Q: The target is a bacterial polymerase beta nucleotidyltransferase domain-containing protein, possibly just one domain of it.

Target sequence: MLDKVEDIKLKIANLAEKYNLTLVILYGSQASGEVRKESDIDIAVLGARPIPLEQLIDLNNEFAELFKVSEIDVKSLHNTNFLFRYQVMSKGVLLYGKSYAYNTFKSYAFRDYHDSQDLLRLKEVFIKKRLQNLGV

Starting minibinder, 63 residues: SEEERRERRLRLFLIIALIGAQNAGLETDEELFATAYKVGRINGLSEEEAEEFAERFVEEYKH

Here is the predicted structure of the unmutated complex.
Amino acid sequence: MLDKVEDIKLKIANLAEKYNLTLVILYGSQASGEVRKESDIDIAVLGARPIPLEQLIDLNNEFAELFKVSEIDVKSLHNTNFLFRYQVMSKGVLLYGKSYAYNTFKSYAFRDYHDSQDLLRLKEVFIKKRLQNLGV
Amino acid sequence: SEEERRERRLRLFLIIALIGAQNAGLETDEELFATAYKVGRINGLSEEEAEEFAERFVEEYKH
């Protein structure tokens, strides 16, 4: 068990260094309603700079071989919406990355999420007040 | 061979859970359980299956 863990960790680290990744995170798309038993491993990556599509395709193939699975999805965290980032950072499992980089990115994702919730709460208050003024 | 494929997938889940726990510096039984439960749910295990997997993980992690 422990020998396999260290081997897998080393292989993940080698891929991350090859592609200049700063974070590799396993996340789930349970909301998608997975109806099959095949291994749908979803991986989110953050690079030192935005990752070209060609490199994402290469990463997809390399992670599939590393984990010995037929289907894998690799997504970049660059240029993603705050809800996706929140889901990844709140529910994901860190496979590679320095604690500082991970915690910094997680903090930004959570702050953006909480800011959006404050706005939605304010909209609810305004909607309720408007309905009361109309007598409904 | 279906049983062999299922066992290999569960072993992968254990490896992933251990990597996640190590990277997060988690040590308590509660923290380890939560990590393994999350990995199981991420990978399609039902609530009951993920709970059983997480219990097994905590036991094997502690030896």

How does this design sit on the target?

A: Its first helix lays L12, I15, I16 and I19 across a hydrophobic patch that includes target V5, I8, L26, I41, F67 and L95. Binder Q22 hydrogen-bonds to target K9, and binder N23 to the backbone of target L94 and L95. From the second helix, K38 meets target K91 to V93, while I42 covers target L26 to G28. All structures and outcomes here are computed by a model, and none has been confirmed by experiment.

Q: What does R41I do in the binder's second helix?

A: It is predicted to be harmless, and the starting design remains the current lead. The arginine only grazes target Q30 and the isoleucine finds no lasting partner, so little seems at stake.

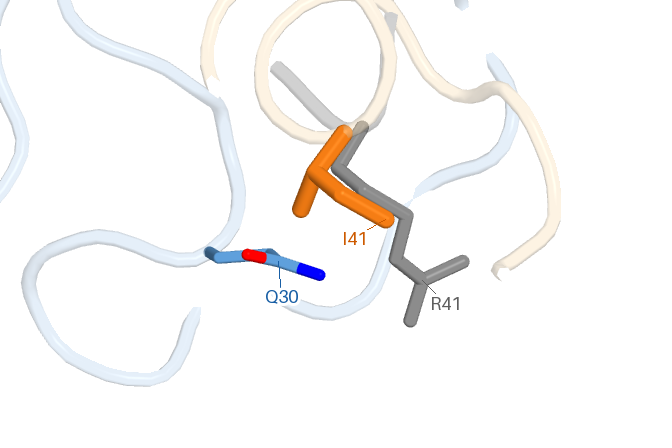
R41I beside target Q30, with the old side chain gray, the new one orange and target residues blue. Here and below, any dashes link polar atoms that lie close in one sampled model; the text counts only contacts that most of the models share.

Q: What about L12A, in the first helix?

A: That is a large predicted gain, and the mutant becomes the current lead. Leucine rests against target I41 and F67, whereas alanine keeps only F67. Binder R5 gains a salt bridge to target D40 and a hydrogen bond to the backbone of target E38. A smaller side chain may let the helix settle closer to that loop.

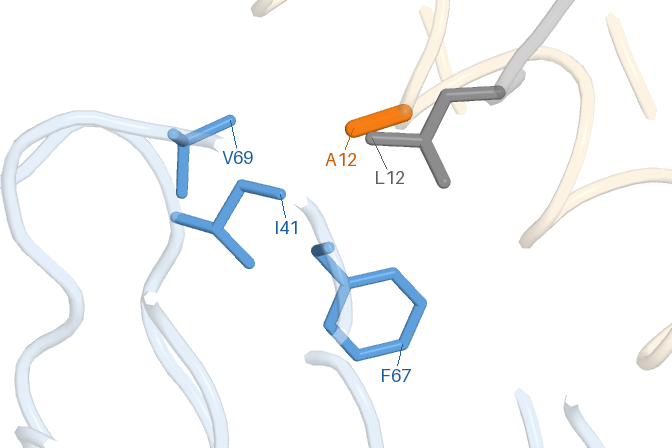
L12A with target I41, F67 and V69.

Q: And A36V, in the second helix?

A: This mutant is far less likely to bind, by the model. Neither residue holds a contact with the target, yet binder R5 loses its links to target E38 and D40, while binder R9 pairs with target E71. The added bulk may shift how the binder's helices fit together.

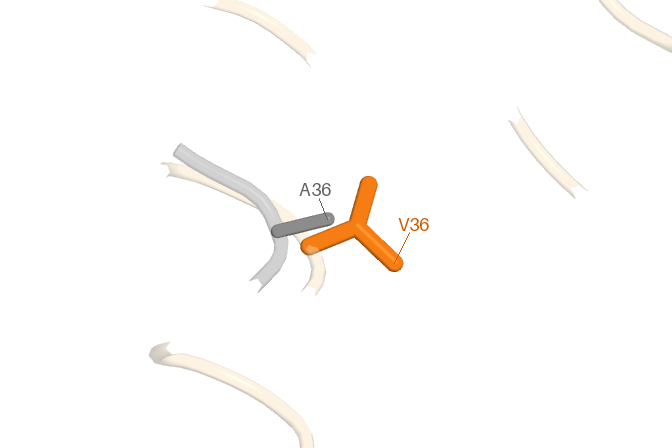
A36V, with the old binder laid onto the new pose and no target residue near enough to draw.

Q: How does R5N fare, early in the first helix?

A: It is a predicted loss. Arginine bonds to the target's E38 backbone, pairs with D40 and lies against S70; asparagine merely brushes S70. It probably lacks both the reach and the charge for this acidic loop.

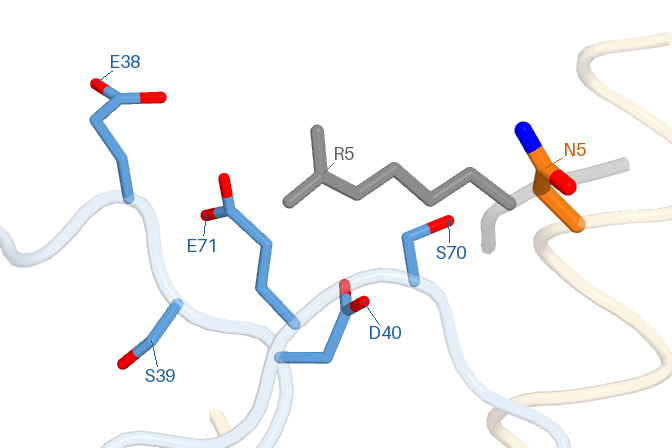
R5N with target E38, S39, D40, S70 and E71.

Q: What happens with K38E, in the second helix?

A: The charge reversal is computed to be strongly unfavorable. Lysine hydrogen-bonds to the backbone of target G92, while glutamate only skims target K91. A carboxylate cannot donate that bond, which may be part of the cost.

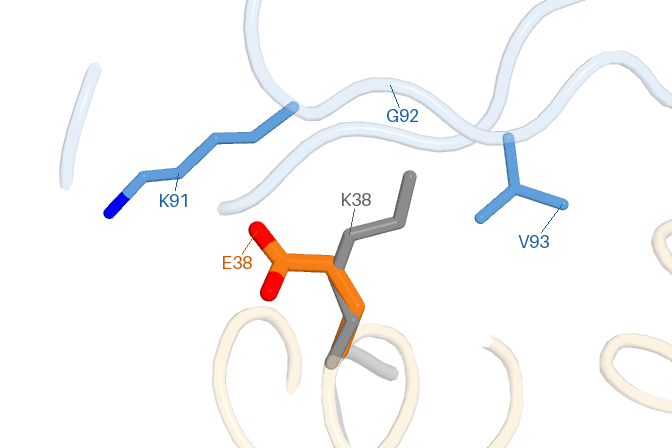
K38E with target K91, G92 and V93.

Q: And L18A, in the first helix?

A: It is predicted to be helpful, and joins L12A in the current lead. Leucine touches target M1 and V5. Alanine keeps V5, and binder Y61 now meets target M1, although binder K38 loses its bond to target G92. Trimming the side chain may make room for the third helix to approach.

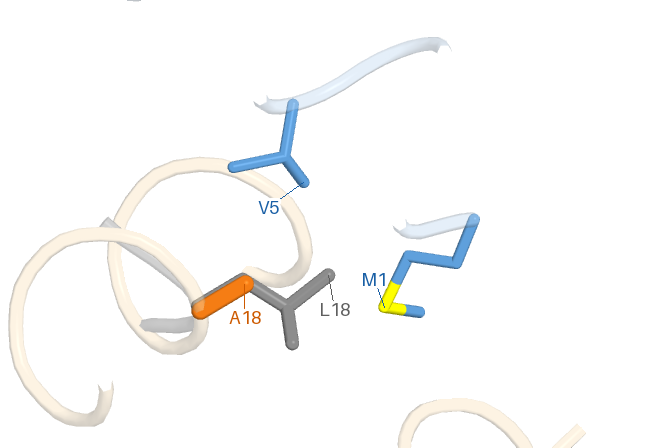
L18A with target M1 and V5.

Q: What does A12S do?

A: It brings a large predicted loss, so alanine stays. A nonpolar contact with target F67 gives way to a hydrogen bond to its backbone, and binder R5 and R9 lose their bonds to the backbone of target E38 and D40. Taken with the leucine result, this suggests a site for something both small and nonpolar.

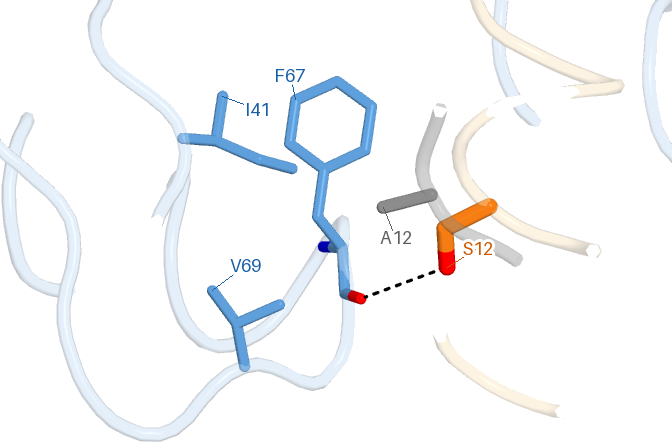
A12S with target I41, F67 and V69.

Q: How about I16Q, one turn along the helix?

A: By the model, binding becomes much less likely. Isoleucine nestles among target L26, I41, F67, V93 and L95, and glutamine still reaches all but V93. The probable cost is burying an amide, which gives up water and finds few polar partners there.

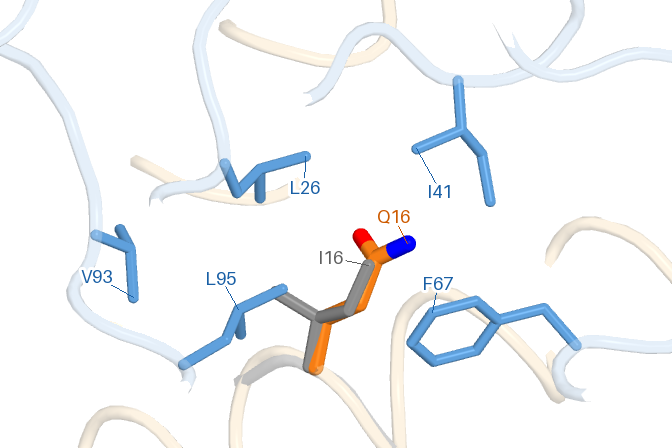
I16Q with target L26, I41, F67, V93 and L95.

Q: And R11E, also in the first helix?

A: This reversal is computed to be neutral and is not kept. Neither side chain engages the target consistently, which may be why the charge matters little.

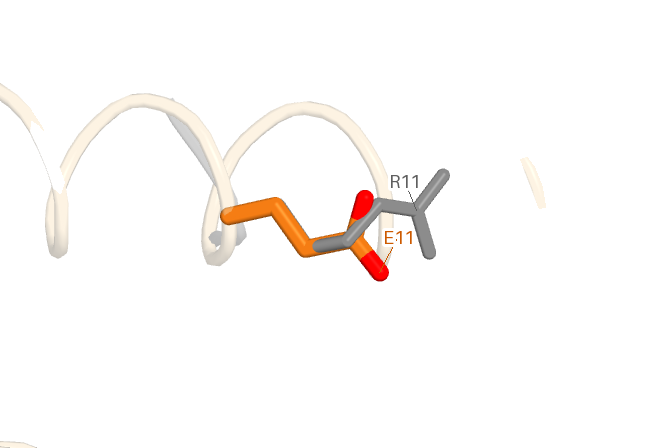
R11E, with no target residue near enough to draw.

Q: What comes of L14A, on the same helix?

A: The prediction hardly moves, and the current lead stands. Leucine's contact with target M1 disappears and alanine makes none of its own, so that contact appears dispensable.

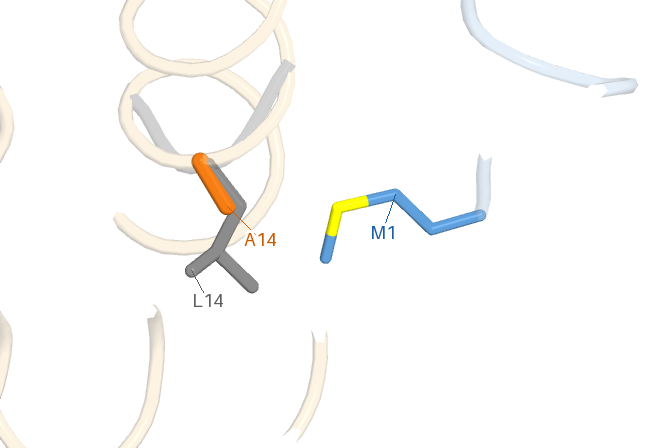
L14A with target M1.

Q: What about N43L, in the second helix?

A: It is predicted to be harmful. Asparagine lies at the fringe of target L26, Y27, K37 and D40, while leucine presses against target L26 and I41. However, binder R5 loses its hold on target E38, D40 and S70. The new hydrophobic contact seems to come at the expense of the polar ones.

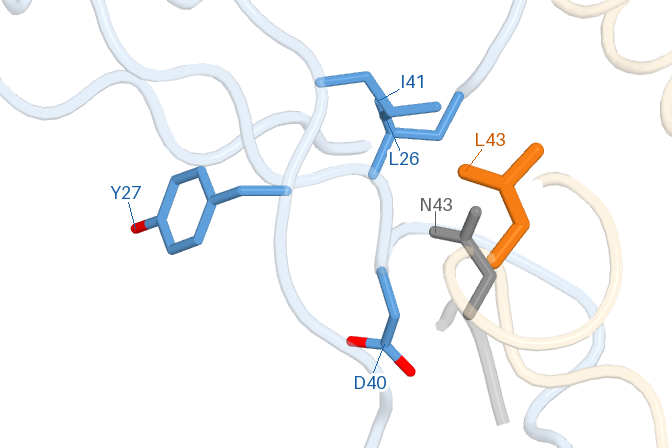
N43L with target L26, Y27, D40 and I41.

Q: How does I16V compare with the current lead?

A: It is about as likely to bind, by the model, so isoleucine stays. Valine retains target L26, V93 and L95 but no longer reaches I41 or F67. Set beside glutamine, it suggests that being nonpolar matters more here than filling the whole site.

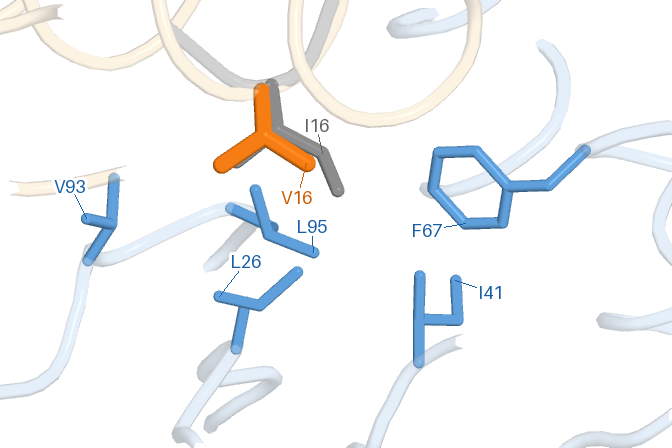
I16V with target L26, I41, F67, V93 and L95.

Q: And Q22I, late in the first helix?

A: Neither a gain nor a loss is predicted, and it is not adopted. The hydrogen bond to target K9 goes, leaving glancing contacts with target L2, V5, E6 and K9. That bond may be worth little because water competes for it.

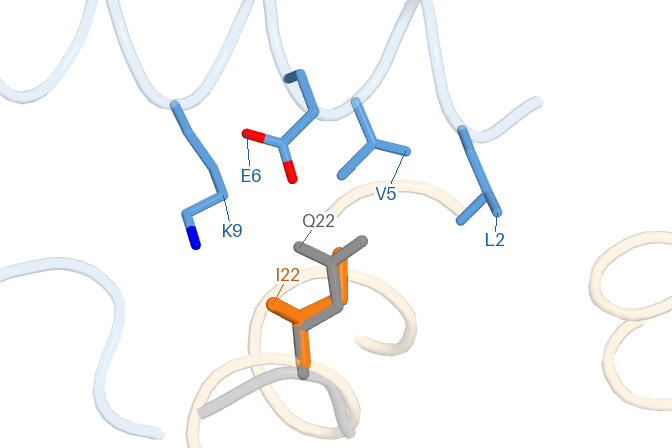
Q22I with target L2, V5, E6 and K9.

Q: What does F57K do in the third helix?

A: It is computed to be highly unfavorable. Phenylalanine makes only faint contact with target M1, yet with lysine the model cannot place the binder reliably. The ring may support the binder's own core, where a charge would be costly.

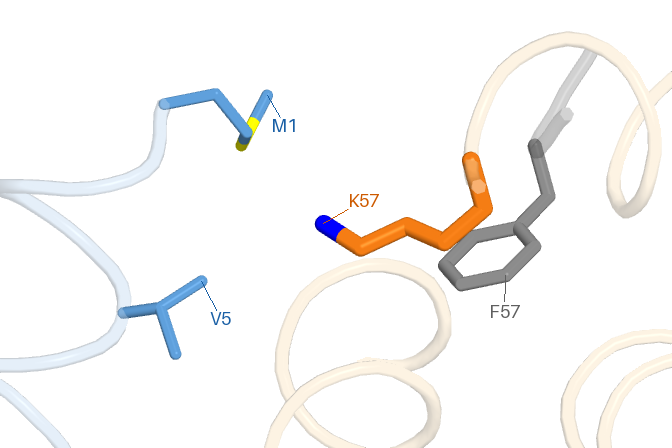
F57K with target M1 and V5.

Q: What about N43A, in the second helix?

A: This is a predicted gain, carried into the current lead alongside L12A and L18A. Alanine gives up asparagine's marginal contacts, but elsewhere binder F13 meets target L26, binder N23 bonds to the backbone of target L95, and binder K38 leans on target K91. Since leucine is unfavorable here, a small residue probably helps by letting other side chains seat.

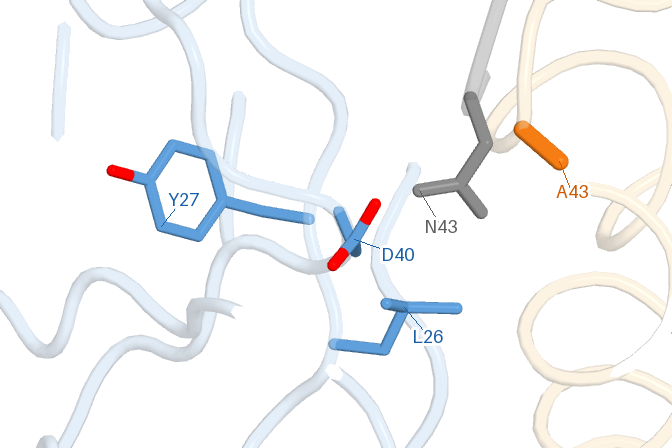
N43A with target L26, Y27 and D40.

Q: And I16M, in the first helix?

A: It is predicted to be harmless, with no advantage to carry forward. Methionine touches target L26, I41, F67 and L95 just as isoleucine does, consistent with a site that accepts several hydrophobic shapes.

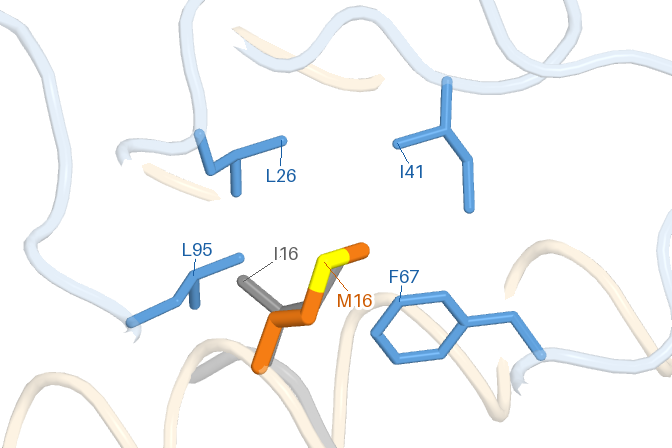
I16M with target L26, I41, F67 and L95.

Q: How does F13Q fare, on that same helix?

A: The mutant is less likely to bind, by the model. Phenylalanine covers target L26 and I41, whereas glutamine scarcely reaches target D40 and I41. Binder R8 and R9 also lose hydrogen bonds to target S70 and D40, so the ring may steady the neighboring polar contacts too.

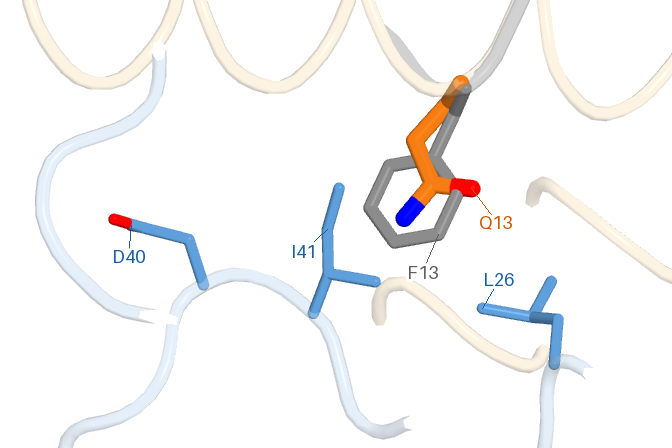
F13Q with target L26, D40 and I41.

Q: What happens with I19V, further along?

A: The computed result is essentially unchanged, and isoleucine is retained. Both residues lie against target K9 and L95, so the shorter branched side chain seems sufficient.

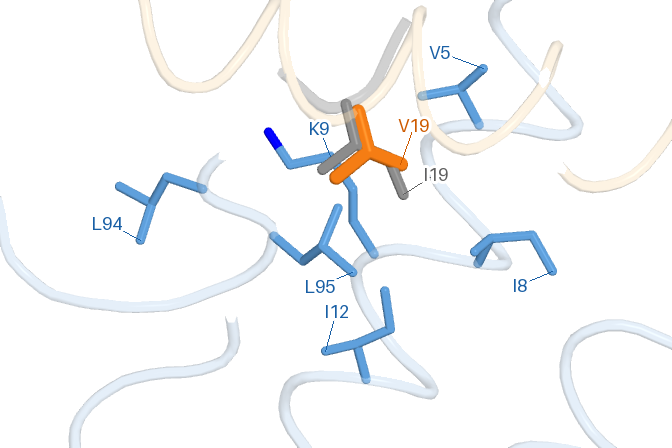
I19V with target V5, I8, K9, I12, L94 and L95.

Q: And S46D, in the loop after the second helix?

A: It is predicted to make no real difference and is left out. Neither serine nor aspartate keeps in contact with the target.

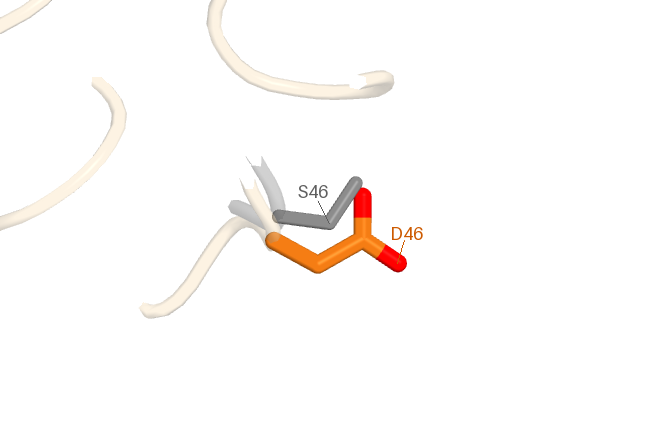
S46D, with no target residue near enough to draw.

Q: Which design ranks highest overall?

A: L12A/L18A/N43A, a large predicted gain over the start, with a confidently modelled interface.

Its sequence: SEEERRERRLRAFLIIAAIGAQNAGLETDEELFATAYKVGRIAGLSEEEAEEFAERFVEEYKH

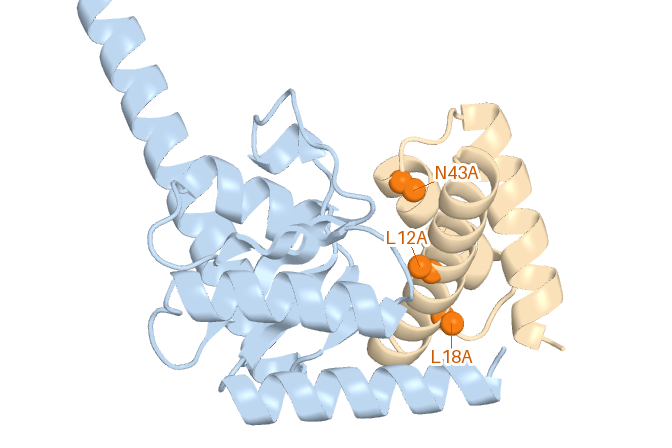
The whole final complex, with the target pale blue, the binder pale orange and the side chains of L12A/L18A/N43A as orange spheres.

Q: What does this target want from a binder?

A: The predictions favor a nonpolar face on the first helix, with binder F13 over target L26 and I41, and binder I15 against target K4, V5 and I8. Binder position 16 accepts isoleucine, valine or methionine, and position 19 isoleucine or valine. Alanine is favored at binder positions 12, 18 and 43, apparently because less bulk lets the rest of the interface fit.

Around that face, they favor long, positive side chains: binder R5 at the target's E38 to D40 loop, and binder K38 beside target K91 and G92. In the final model, binder R8, R9 and N23 add hydrogen bonds, and binder F57, E60 and Y61 gather around target M1.

They disfavor serine at binder position 12, glutamine at 13 or 16, leucine at 12 or 43, asparagine at 5 and glutamate at 38. Binder A36 and F57 also look best left alone, since a mutation can bring a large predicted loss even where there is little direct contact to lose.